# Contact Chemistry at a Mixed Strand, Helix and Loop Site on a YCII-Related Domain

## The chemical problem of the site

The target was the YCII-related domain-containing protein from Actinomycetota, or possibly one domain of it. The binder was an antibody Fv, a heavy and a light variable domain. Every structure and every outcome in this section was computed from predicted models; nothing was measured.

Target sequence: MRWSVGFVAEGDPATDAVVTMDEVVELADAVAPLNGIATGGNSTRYGAQIVVEAETREEAIARGRAQFDAAVVKAGLPGYPVVREEAISEFEDMMGEP

The site set several demands side by side. Its strands offered greasy side chains such as V8 and I88, but interleaved them with charged ones, R84 and E86. A neighbouring helix presented M21, V24 and V25 next to the acidic D22. Between these surfaces ran a polar loop, G40 to N42, whose exposed backbone and asparagine side chain called for hydrogen bonds. A binder therefore had to bury hydrophobic surface without leaving polar groups unpaired.

Starting design: VH: EVKLVESGGGLVQPGGSLKLSCAASGITFSNYEMSWVRQTPEKRLEWVAYITPDSSEKYYPDTVKGRFTISRDNAKNSLYLQMSSLRSEDTAMYYCARLRNFFDFFLFMDVWGAGTTVTVSS VL: DIQMTQSPSSLSASLGGKVTITCKASQDVALGFAWYQHKPGKGPRLLIQYLKKLAPDIPSRFTGSGSGRDYSFSISNLEPEDIAIYYCLQGQIPPTFGGGTQLEIK

Predicted structure:
């Protein structure tokens, strides 16, 4: 089963460095092989949404988190705490055909 | 099919009030962030309101802040815009719009209604 | 707020031709960039998101590009149904649109 899994990382706006738009582009490049997109920048926030294969929501989040963390390292972004995570299965997202 | 239908537009005098509605169908409405966007007579598009799925966050540009209130009723699949202290520059076609991605910090609006017209004139 | 300067305000081209529309942003926007088409009597239609990613069912003759503060959008092989107003959008809150470009086909 395929899942769209999203993560948001957020630094402390008072003390952490601002994430540049170029850094978000690096994250987008890192998640492109995972059929992903990246978002954030001009703030202490960045995020990505990726596609994972899993049988359950919990497995999708665990696999997706490992891939997200690896992509953050590959992109050279600061490792800010993950503050939001969510997973939507292909059945929840694609329901609309009889 | 996903469908957004706005209603409640009309002619209002300056200083008046009006409430716009947007009925959503073909989607799980409670999963989506929503916005109102207007097109002025000069064909400018202006974002005017944003609301999270649970209504915990609402945002407005300075041009309407304090005068417009966005709200939603997820049980009725409905989005609202309460407008007060209306001015002639609020004359526009008002669109209801769904945001593309529930994790996205970029407010890309992927589904729009056909709009409802608000005219503020004496 | 991020200001978007779109040019030209109107444009005329021949069937089968190519047009290019530009937007300049007051700061870096990068992937937070999108293009819309708007025809009378309808809501705007998302064409391109994340700078250059086509929205679903949008033909590849629409292209987007740019970096830094300078962005462009092109339509090749112009068809009569491309007569519309086109808008750029930067999507960071508060989202802001360019002033629009009316495309005419002669």
């Amino acid at each position: 089963m395929r899942w769209s899994v999203g993560f948001v990382a957020e630094g402390d706006p008072a003390t952490d460095a601002v994430v540049t738009m170029d850094e978000v582009v690096e994250l987008a490049d890192a998640v492109a092989p995972l059929n992903g997109i990246a978002t954030g920048g001009n703030s202490t926030r960045y995020g990505a949404q990726i596609v994972v294969e899993a049988e359950t929501r919990e497995e999708a989040i665990a696999r997706g988190r490992a891939q997200f963390d690896a992509a953050v390292v590959k992109a050279g972004l600061p490792g800010y705490p993950v503050v939001r995570e969510e997973a939507i299965s292909e059945f929840e997202d694609m329901m609309g055909e009889p | 099919e996903v469908k957004l239908v706005e209603s409640g537009g009309g002619l209002v005098q300056p200083g008046g009030s009006l409430k716009l509605s947007c009925a959503a169908s073909g989607i799980t409405f409670s999963n989506y962030e929503m916005s109102w966007v207007r097109q002025t007579p000069e064909k400018r598009l202006e974002w005017v309101a944003y609301i999270t799925p649970d209504s915990s966050e609402k945002y407005y540009p300075d041009t309407v802040k304090g005068r417009f209130t966005i709200s939603r009723d997820n049980a009725k699949n409905s989005l609202y815009l309460q407008m007060s202290s209306l001015r002639s520059e609020d004359t526009a076609m008002y669109y209801c719009a769904r945001l593309r991605n529930f994790f996205d910090f970029f407010l890309f609006m992927d589904v729009w209604g056909a709009g409802t017209t608000v005219t503020v004139s004496s | 707020d991020i200001q978007m300067t779109q040019s030209p305000s109107s444009l005329s081209a021949s069937l089968g031709g190519k047009v290019t529309i530009t937007c300049k942003a007051s700061q870096d926007v990068a992937l937070g960039f999108a293009w819309y088409q708007h025809k009378p009597g309808k809501g705007p239609r998302l064409l391109i998101q994340y700078l250059k990613k086509l929205a679903p069912d949008i033909p590849s003759r629409f292209t987007g590009s740019g970096s830094g503060r300078d962005y462009s959008f092109s339509i090749s092989n112009l068809e009569p149904e491309d007569i519309a107003i086109y808008y750029c959008l930067q999507g960071q809150i508060p989202p802001t649109f360019g002033g629009g470009t009316q495309l005419e086909i002669k």

Residues are numbered sequentially along each chain. In the starting model, heavy CDR-H3 supplied most of the contact. Heavy F102 and F103 lay along the strands, F105 sat among target V8, T39, G40 and R45, and F106 covered M21 and T39. Heavy D104 hydrogen-bonded to T39. The light chain placed A30 on M21, L31 on V24 and V25, and Y50 on I37, while D28 and Q92 both hydrogen-bonded to N42. This design was the first baseline.

## Light CDR-L3 and the tip of heavy CDR-H3

The first candidate carried the swap Q92I in light CDR-L3. In the baseline, the Q92 side chain hydrogen-bonded to target N42. The swap was predicted to be deleterious, and the baseline was kept. I92 packed against M21 instead, while heavy F106 lost its own contact with M21 and heavy F103 shifted along the strands. Isoleucine cannot form a side-chain hydrogen bond, so the likely cost was a polar N42 left without its partner.

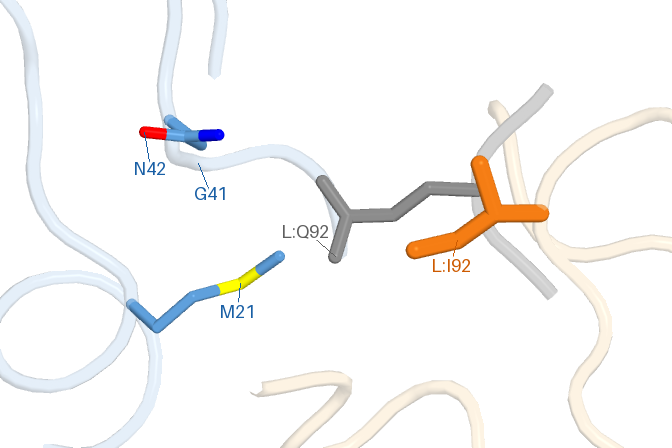
Close-up of light Q92I, with the old side chain in gray, the new one in orange and target residues M21, G41 and N42 in blue. These views use one predicted model apiece and draw its polar contacts as dashes; the text follows the consensus of the predictions, so the two can differ.

Next came F106I in heavy CDR-H3, where the phenylalanine had packed against target M21 and T39. The candidate underperformed the baseline by a large margin in silico and was dropped. I106 could not be placed reliably in the model, so there were no new contacts to read. Loss of the aromatic ring, with its broad flat surface, is a plausible cause.

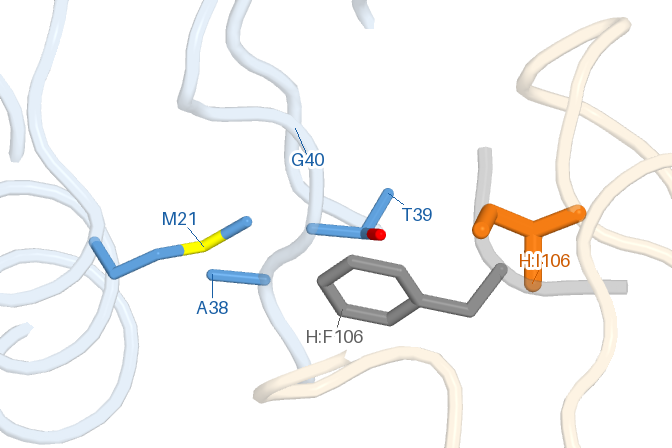
Close-up of heavy F106I, with target residues M21, A38, T39 and G40.

The third candidate combined two heavy-chain swaps, N31R in CDR-H1 and F106Y in CDR-H3. N31 had made no lasting contact with the target, and F106 was still the phenylalanine on M21 and T39. Together the swaps gave a predicted gain, and the pair became the new baseline. R31 packed on I88 and its side chain hydrogen-bonded to the backbone of E92. Y106 kept the contacts with M21 and T39, added G40, and hydrogen-bonded through its side chain to the G40 backbone. Both changes added polar reach while burying surface, but the gain cannot be divided between them.

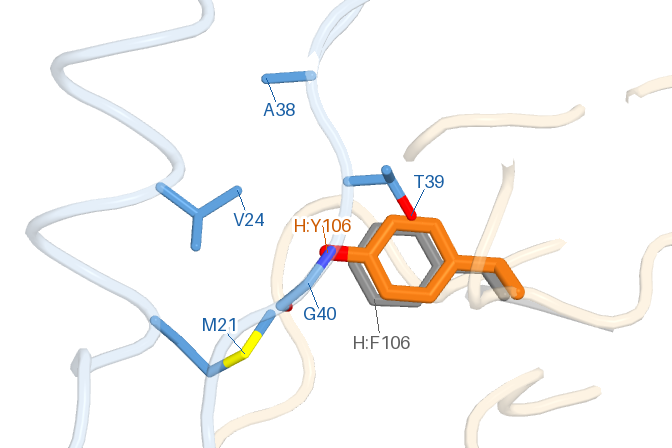
Close-up of heavy F106Y, with target residues M21, V24, A38, T39 and G40.

## Heavy CDR-H1 and light CDR-L1

Heavy Y32F removed only a hydroxyl group from CDR-H1. The tyrosine had made marginal contact with target G96. This candidate was predicted to be neutral, and the baseline stood. F32 had no stable contact of its own, although heavy V2 and R98 now packed on M95. With so little contact to lose at position 32, a small effect was unsurprising.

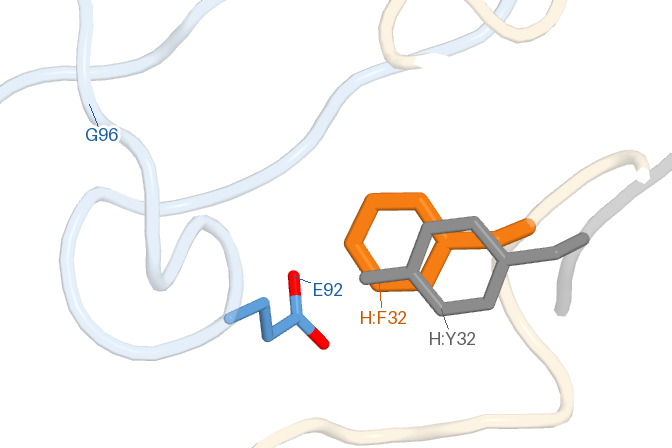
Close-up of heavy Y32F, with target residues E92 and G96.

In light CDR-L1, L31 packed against V24 and V25 on the target helix. The next candidate carried L31W at that position. A large predicted loss followed, and the swap was not retained. The model gave no trustworthy placement for W31. Tryptophan is much bulkier than leucine, and the space beside the two valines may have been too small for it.

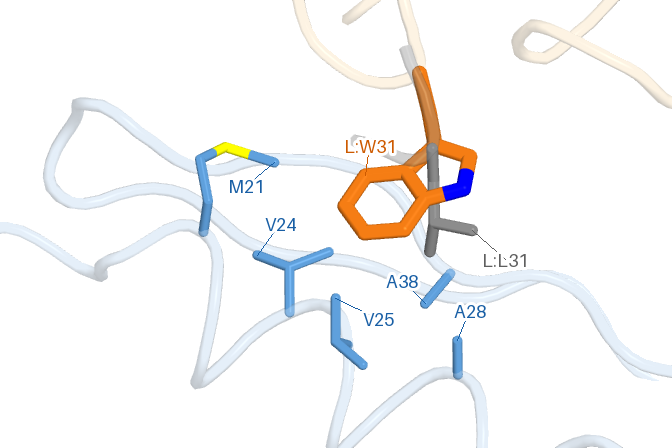
Close-up of light L31W, with target residues M21, V24, V25, A28 and A38.

## Heavy CDR-H3 on the strands, and its light-chain neighbours

Another double candidate paired heavy F102L with light Q92L. In the baseline, heavy F102 packed on E86 and I88 and hydrogen-bonded through its backbone to R84, while light Q92 packed on and hydrogen-bonded to N42. In silico, the pair was strongly deleterious and was rejected. L102 actually touched more of the strands, adding V5, G6 and Q49, but the backbone bond to R84 was gone; L92 only grazed N42. The loss cannot be assigned to either swap, though leucine, like isoleucine, cannot replace the glutamine's hydrogen bond.

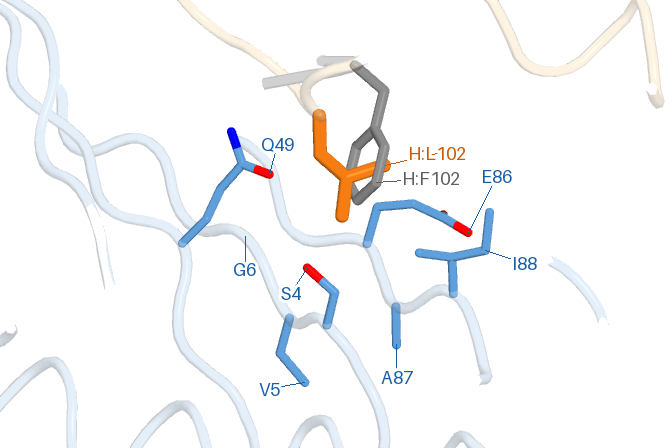
Close-up of heavy F102L, with target residues S4, V5, G6, Q49, E86, A87 and I88.

Light Q27A shortened a CDR-L1 side chain that had only brushed N42. The prediction was neutral, leaving the baseline unchanged. A27 made no lasting contact with the target. The original glutamine had contributed little there, which probably explains why trimming it cost so little.

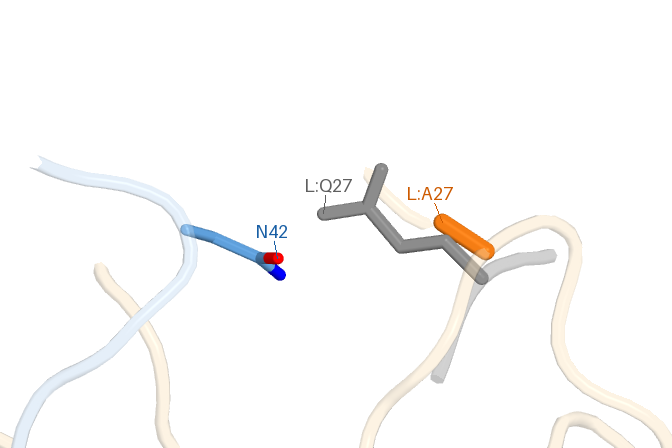
Close-up of light Q27A, with target residue N42.

F105W enlarged a central CDR-H3 side chain. Heavy F105 packed on V8, T39, G40 and R45, and its backbone hydrogen-bonded to T39. The enlarged version fared far worse than the baseline by prediction and was discarded. W105 had no dependable position in the model. The surroundings that held a phenylalanine may have had no room for the larger tryptophan ring system.

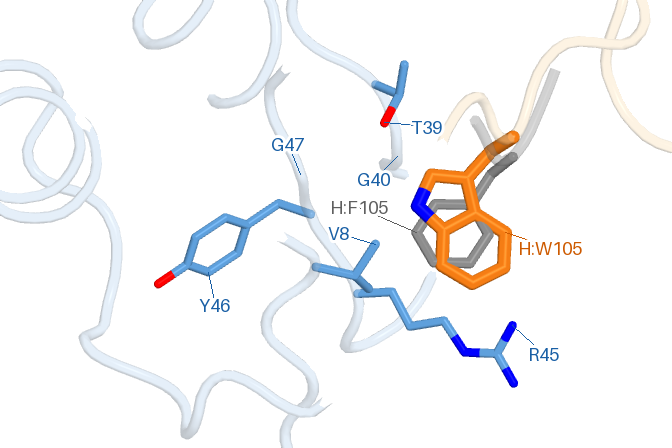
Close-up of heavy F105W, with target residues V8, T39, G40, R45, Y46 and G47.

F102Y tested the neighbouring strand contact alone. As before, heavy F102 packed on E86 and I88 and used its backbone to hydrogen-bond to R84. The candidate neither outperformed nor underperformed the baseline in silico, so F102 stayed. Y102 packed only on I88, and the R84 bond was absent. The reduced contacts would suggest a loss that the prediction did not show; retention of an aromatic ring on I88 may have compensated.

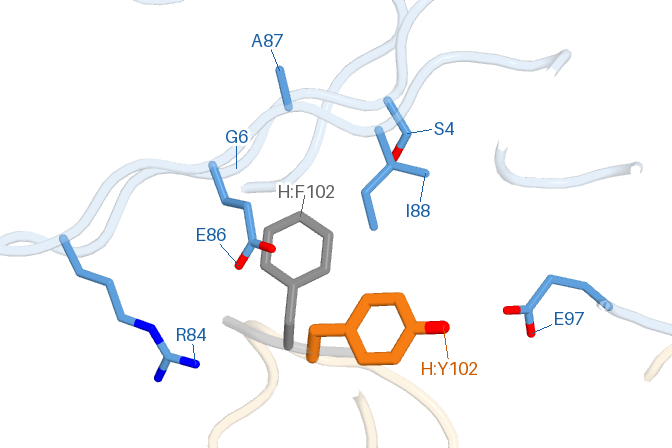
Close-up of heavy F102Y, with target residues S4, G6, R84, E86, A87, I88 and E97.

## The light chain over the helix and the C-terminal tail

A30L lengthened a small CDR-L1 side chain whose only contact was with M21 on the target helix. The swap was predicted to be beneficial, and L30 entered the baseline. The leucine kept M21 and also packed on D22 and V25. Its larger hydrophobic surface probably covered more of the helix than alanine could.

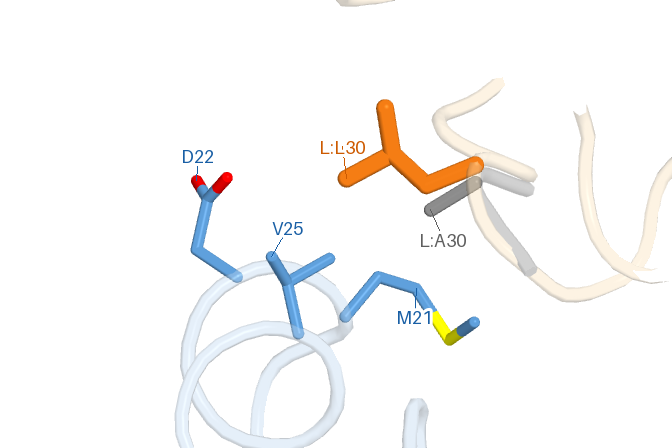
Close-up of light A30L, with target residues M21, D22 and V25.

G91A added a single methyl group in light CDR-L3, at a position with no stable target contact. It was predicted to be neutral and was not carried forward. A91 made no target contact either, which fits the absence of an effect.

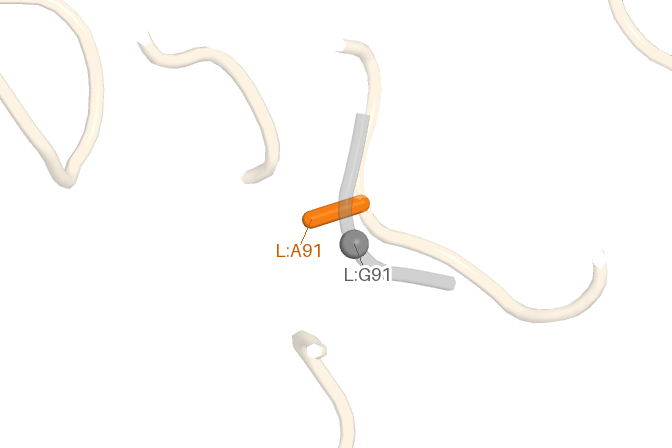
Close-up of light G91A, where no target residue is close enough to be drawn.

K53E reversed a charge in light CDR-L2. The lysine had made only slight contact with target I37. No clear change was predicted, and the baseline kept K53. E53 had no lasting contact, while heavy Y32 gained packing on G96 and a side-chain hydrogen bond to its backbone. The small stake of position 53 in the interface probably explains its tolerance of the reversed charge.

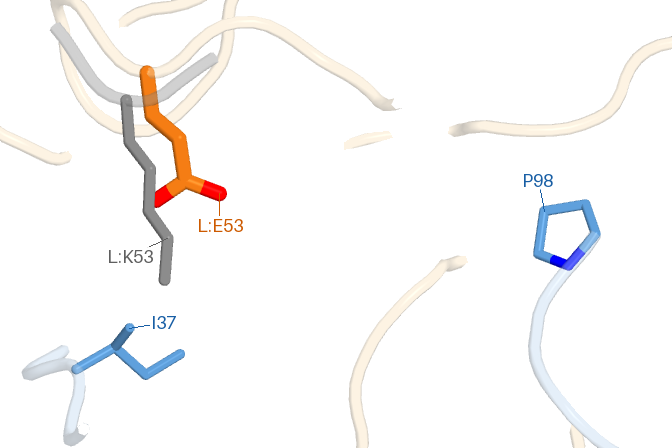
Close-up of light K53E, with target residues I37 and P98.

L30F then put an aromatic ring where the baseline had its new leucine, which packed on M21, D22 and V25. The result was a large predicted loss, and L30 remained. F30 touched the same three residues, so its direct contacts do not explain the drop. Elsewhere, however, light D28 lost its backbone hydrogen bond to N42. The bulkier ring may have displaced the neighbouring part of the loop.

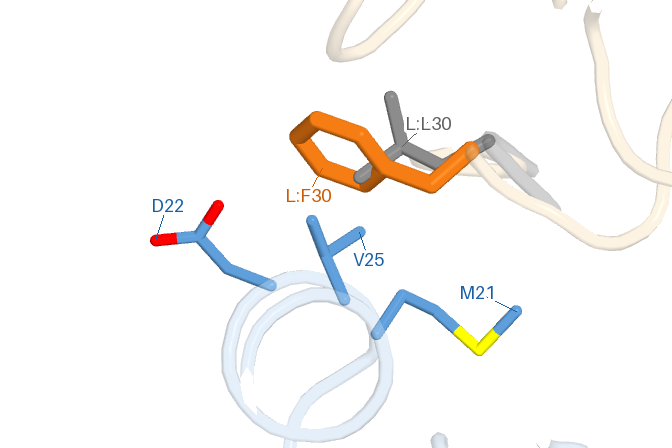
Close-up of light L30F, with target residues M21, D22 and V25.

P56H lay in light CDR-L2, near the target's C-terminal tail. P56 had no stable contact with the target. With histidine there, the candidate outperformed the baseline in silico and replaced it. H56 packed on E97 and P98. On the heavy chain, V2 gained packing on P98, F102 gained G6, and the R98 side chain hydrogen-bonded to the G96 backbone. Histidine's larger, polar aromatic ring may suit a surface made of a proline and an acid.

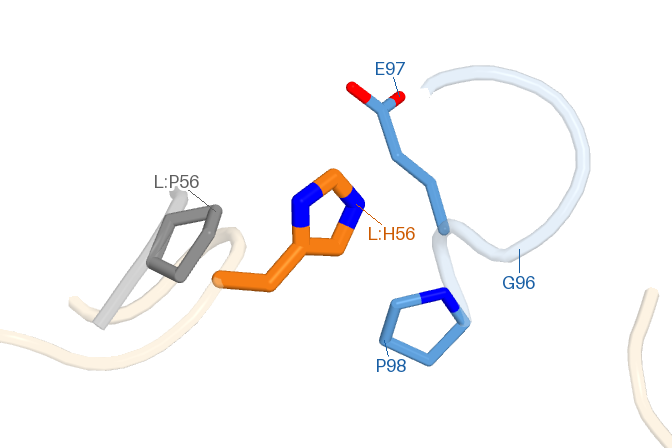
Close-up of light P56H, with target residues G96, E97 and P98.

L31A returned to the CDR-L1 leucine that packed on V24 and V25, this time cutting it down. The candidate was predicted to be strongly deleterious and the baseline was unchanged. A31 packed on I37 instead, and the whole pose shifted. Heavy V2 lost P98 and heavy F102 lost G6 and E86, while heavy F105 and Y106 made some new contacts. Alanine was probably too small to fill the space beside the helix valines.

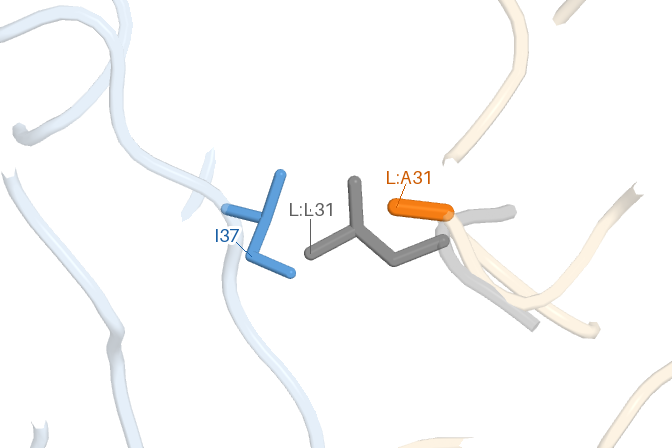
Close-up of light L31A, with the old binder laid onto the new pose and target residue I37.

D28N removed a negative charge from light CDR-L1. D28 packed on M21 and sat close to the like-charged D22, while its backbone hydrogen-bonded to N42. The prediction was neutral, and D28 was kept. N28 retained the backbone bond but lost the packing on M21, and heavy F102 lost G6. Since that backbone bond survived the swap, it may matter more here than the side chain's charge.

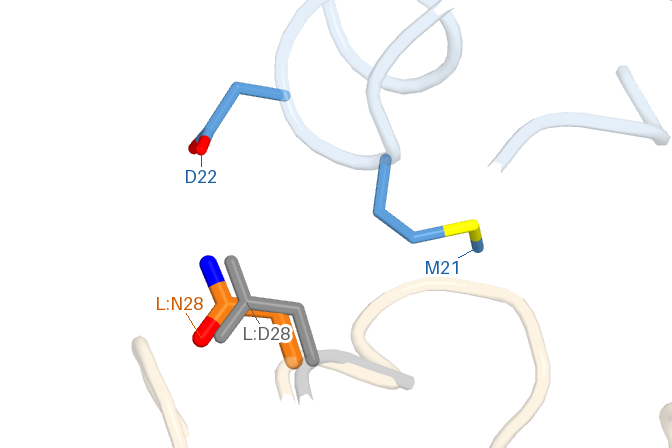
Close-up of light D28N, with target residues M21 and D22.

## The base and tip of heavy CDR-H3

N101G removed an entire side chain from CDR-H3. Heavy N101 had only skimmed I37 and Q49. The swap gave a predicted gain and was carried forward. G101 itself touched nothing, but the backbone of heavy F103 formed a hydrogen bond to E86, at the expense of its packing on G6. The contacts only partly account for the gain; the absence of a side chain may have given F103 room to settle differently.

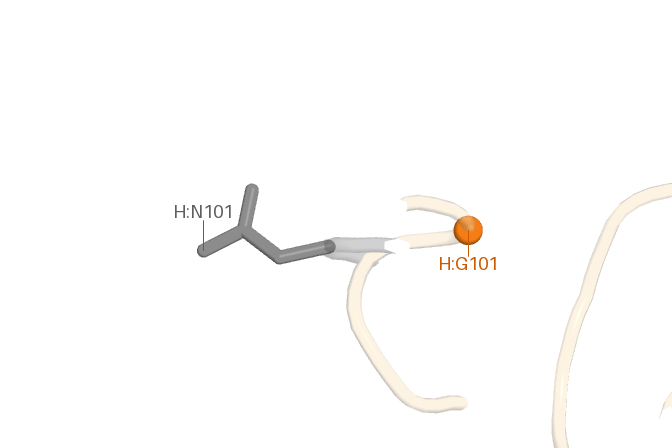
Close-up of heavy N101G, with the old binder laid onto the new pose and no target residue close enough to be drawn.

The last candidate, Y106N, replaced the heavy-chain tyrosine that packed on M21, T39 and G40 and hydrogen-bonded to the G40 backbone. It underperformed heavily in silico, and Y106 was retained. N106 hydrogen-bonded to T39 but packed on none of the three. Contacts farther away also went, including the F103 backbone bond to E86 and the packing of heavy V111 on P98. A small polar side chain probably could not replace the tyrosine's aromatic surface.

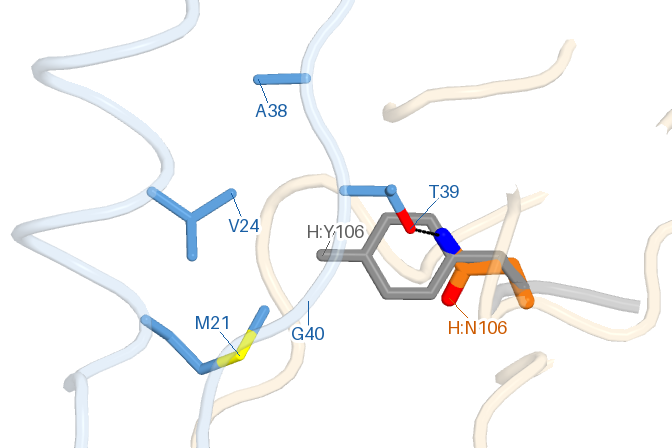
Close-up of heavy Y106N, with target residues M21, V24, A38, T39 and G40.

## The final complex

The overall best was therefore the baseline that included N101G. It carried heavy N31R, N101G and F106Y with light A30L and P56H, and was predicted to be far better than the starting design.

Final design: VH: EVKLVESGGGLVQPGGSLKLSCAASGITFSRYEMSWVRQTPEKRLEWVAYITPDSSEKYYPDTVKGRFTISRDNAKNSLYLQMSSLRSEDTAMYYCARLRGFFDFYLFMDVWGAGTTVTVSS VL: DIQMTQSPSSLSASLGGKVTITCKASQDVLLGFAWYQHKPGKGPRLLIQYLKKLAHDIPSRFTGSGSGRDYSFSISNLEPEDIAIYYCLQGQIPPTFGGGTQLEIK

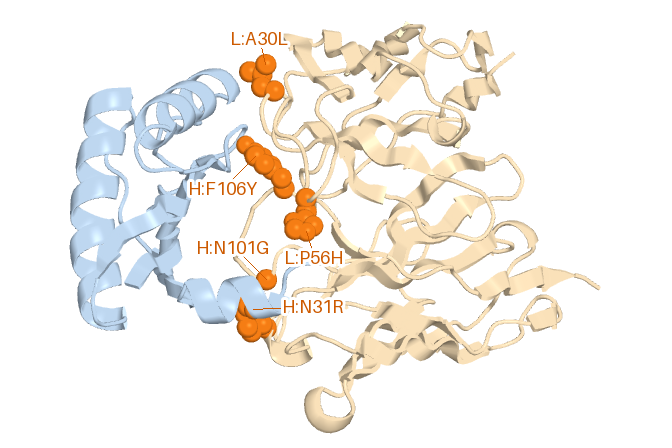
The whole final complex, with the target in pale blue, the binder in pale orange and the side chains that differ from the start as orange spheres.

## What this target wants from a binder

The predictions favored a heavy CDR-H3 rich in aromatic side chains. At heavy 106, facing M21, T39 and G40, they favored an aromatic ring: isoleucine and asparagine both brought large predicted losses. Tyrosine also hydrogen-bonded to G40, but it arrived together with R31, so the separate value of each remained open. At heavy 105, phenylalanine was favored over the bulkier tryptophan. Heavy 102 accepted phenylalanine or tyrosine against I88; leucine was tried only alongside a light-chain swap and could not be judged alone. At heavy 101, glycine was favored over asparagine.

On the light chain, size had to match the helix closely. Leucine was favored at position 31, beside V24 and V25, where both alanine and tryptophan failed by prediction. Leucine was also favored at position 30, over M21, D22 and V25, with alanine too small and phenylalanine strongly disfavored. Near N42, the predictions favored a hydrogen-bonding side chain at position 92, with isoleucine a poor substitute, while position 28 tolerated aspartate or asparagine. Histidine at position 56 was favored for reaching E97 and P98.

Heavy 32 and light 27, 53 and 91 had little direct contact, and the single swaps tried there had little predicted effect. What the predictions most advised against was removing the ring at heavy 106, overfilling heavy 105 or light 30, changing the size of light 31 in either direction, and leaving N42 facing a purely hydrophobic side chain at light 92.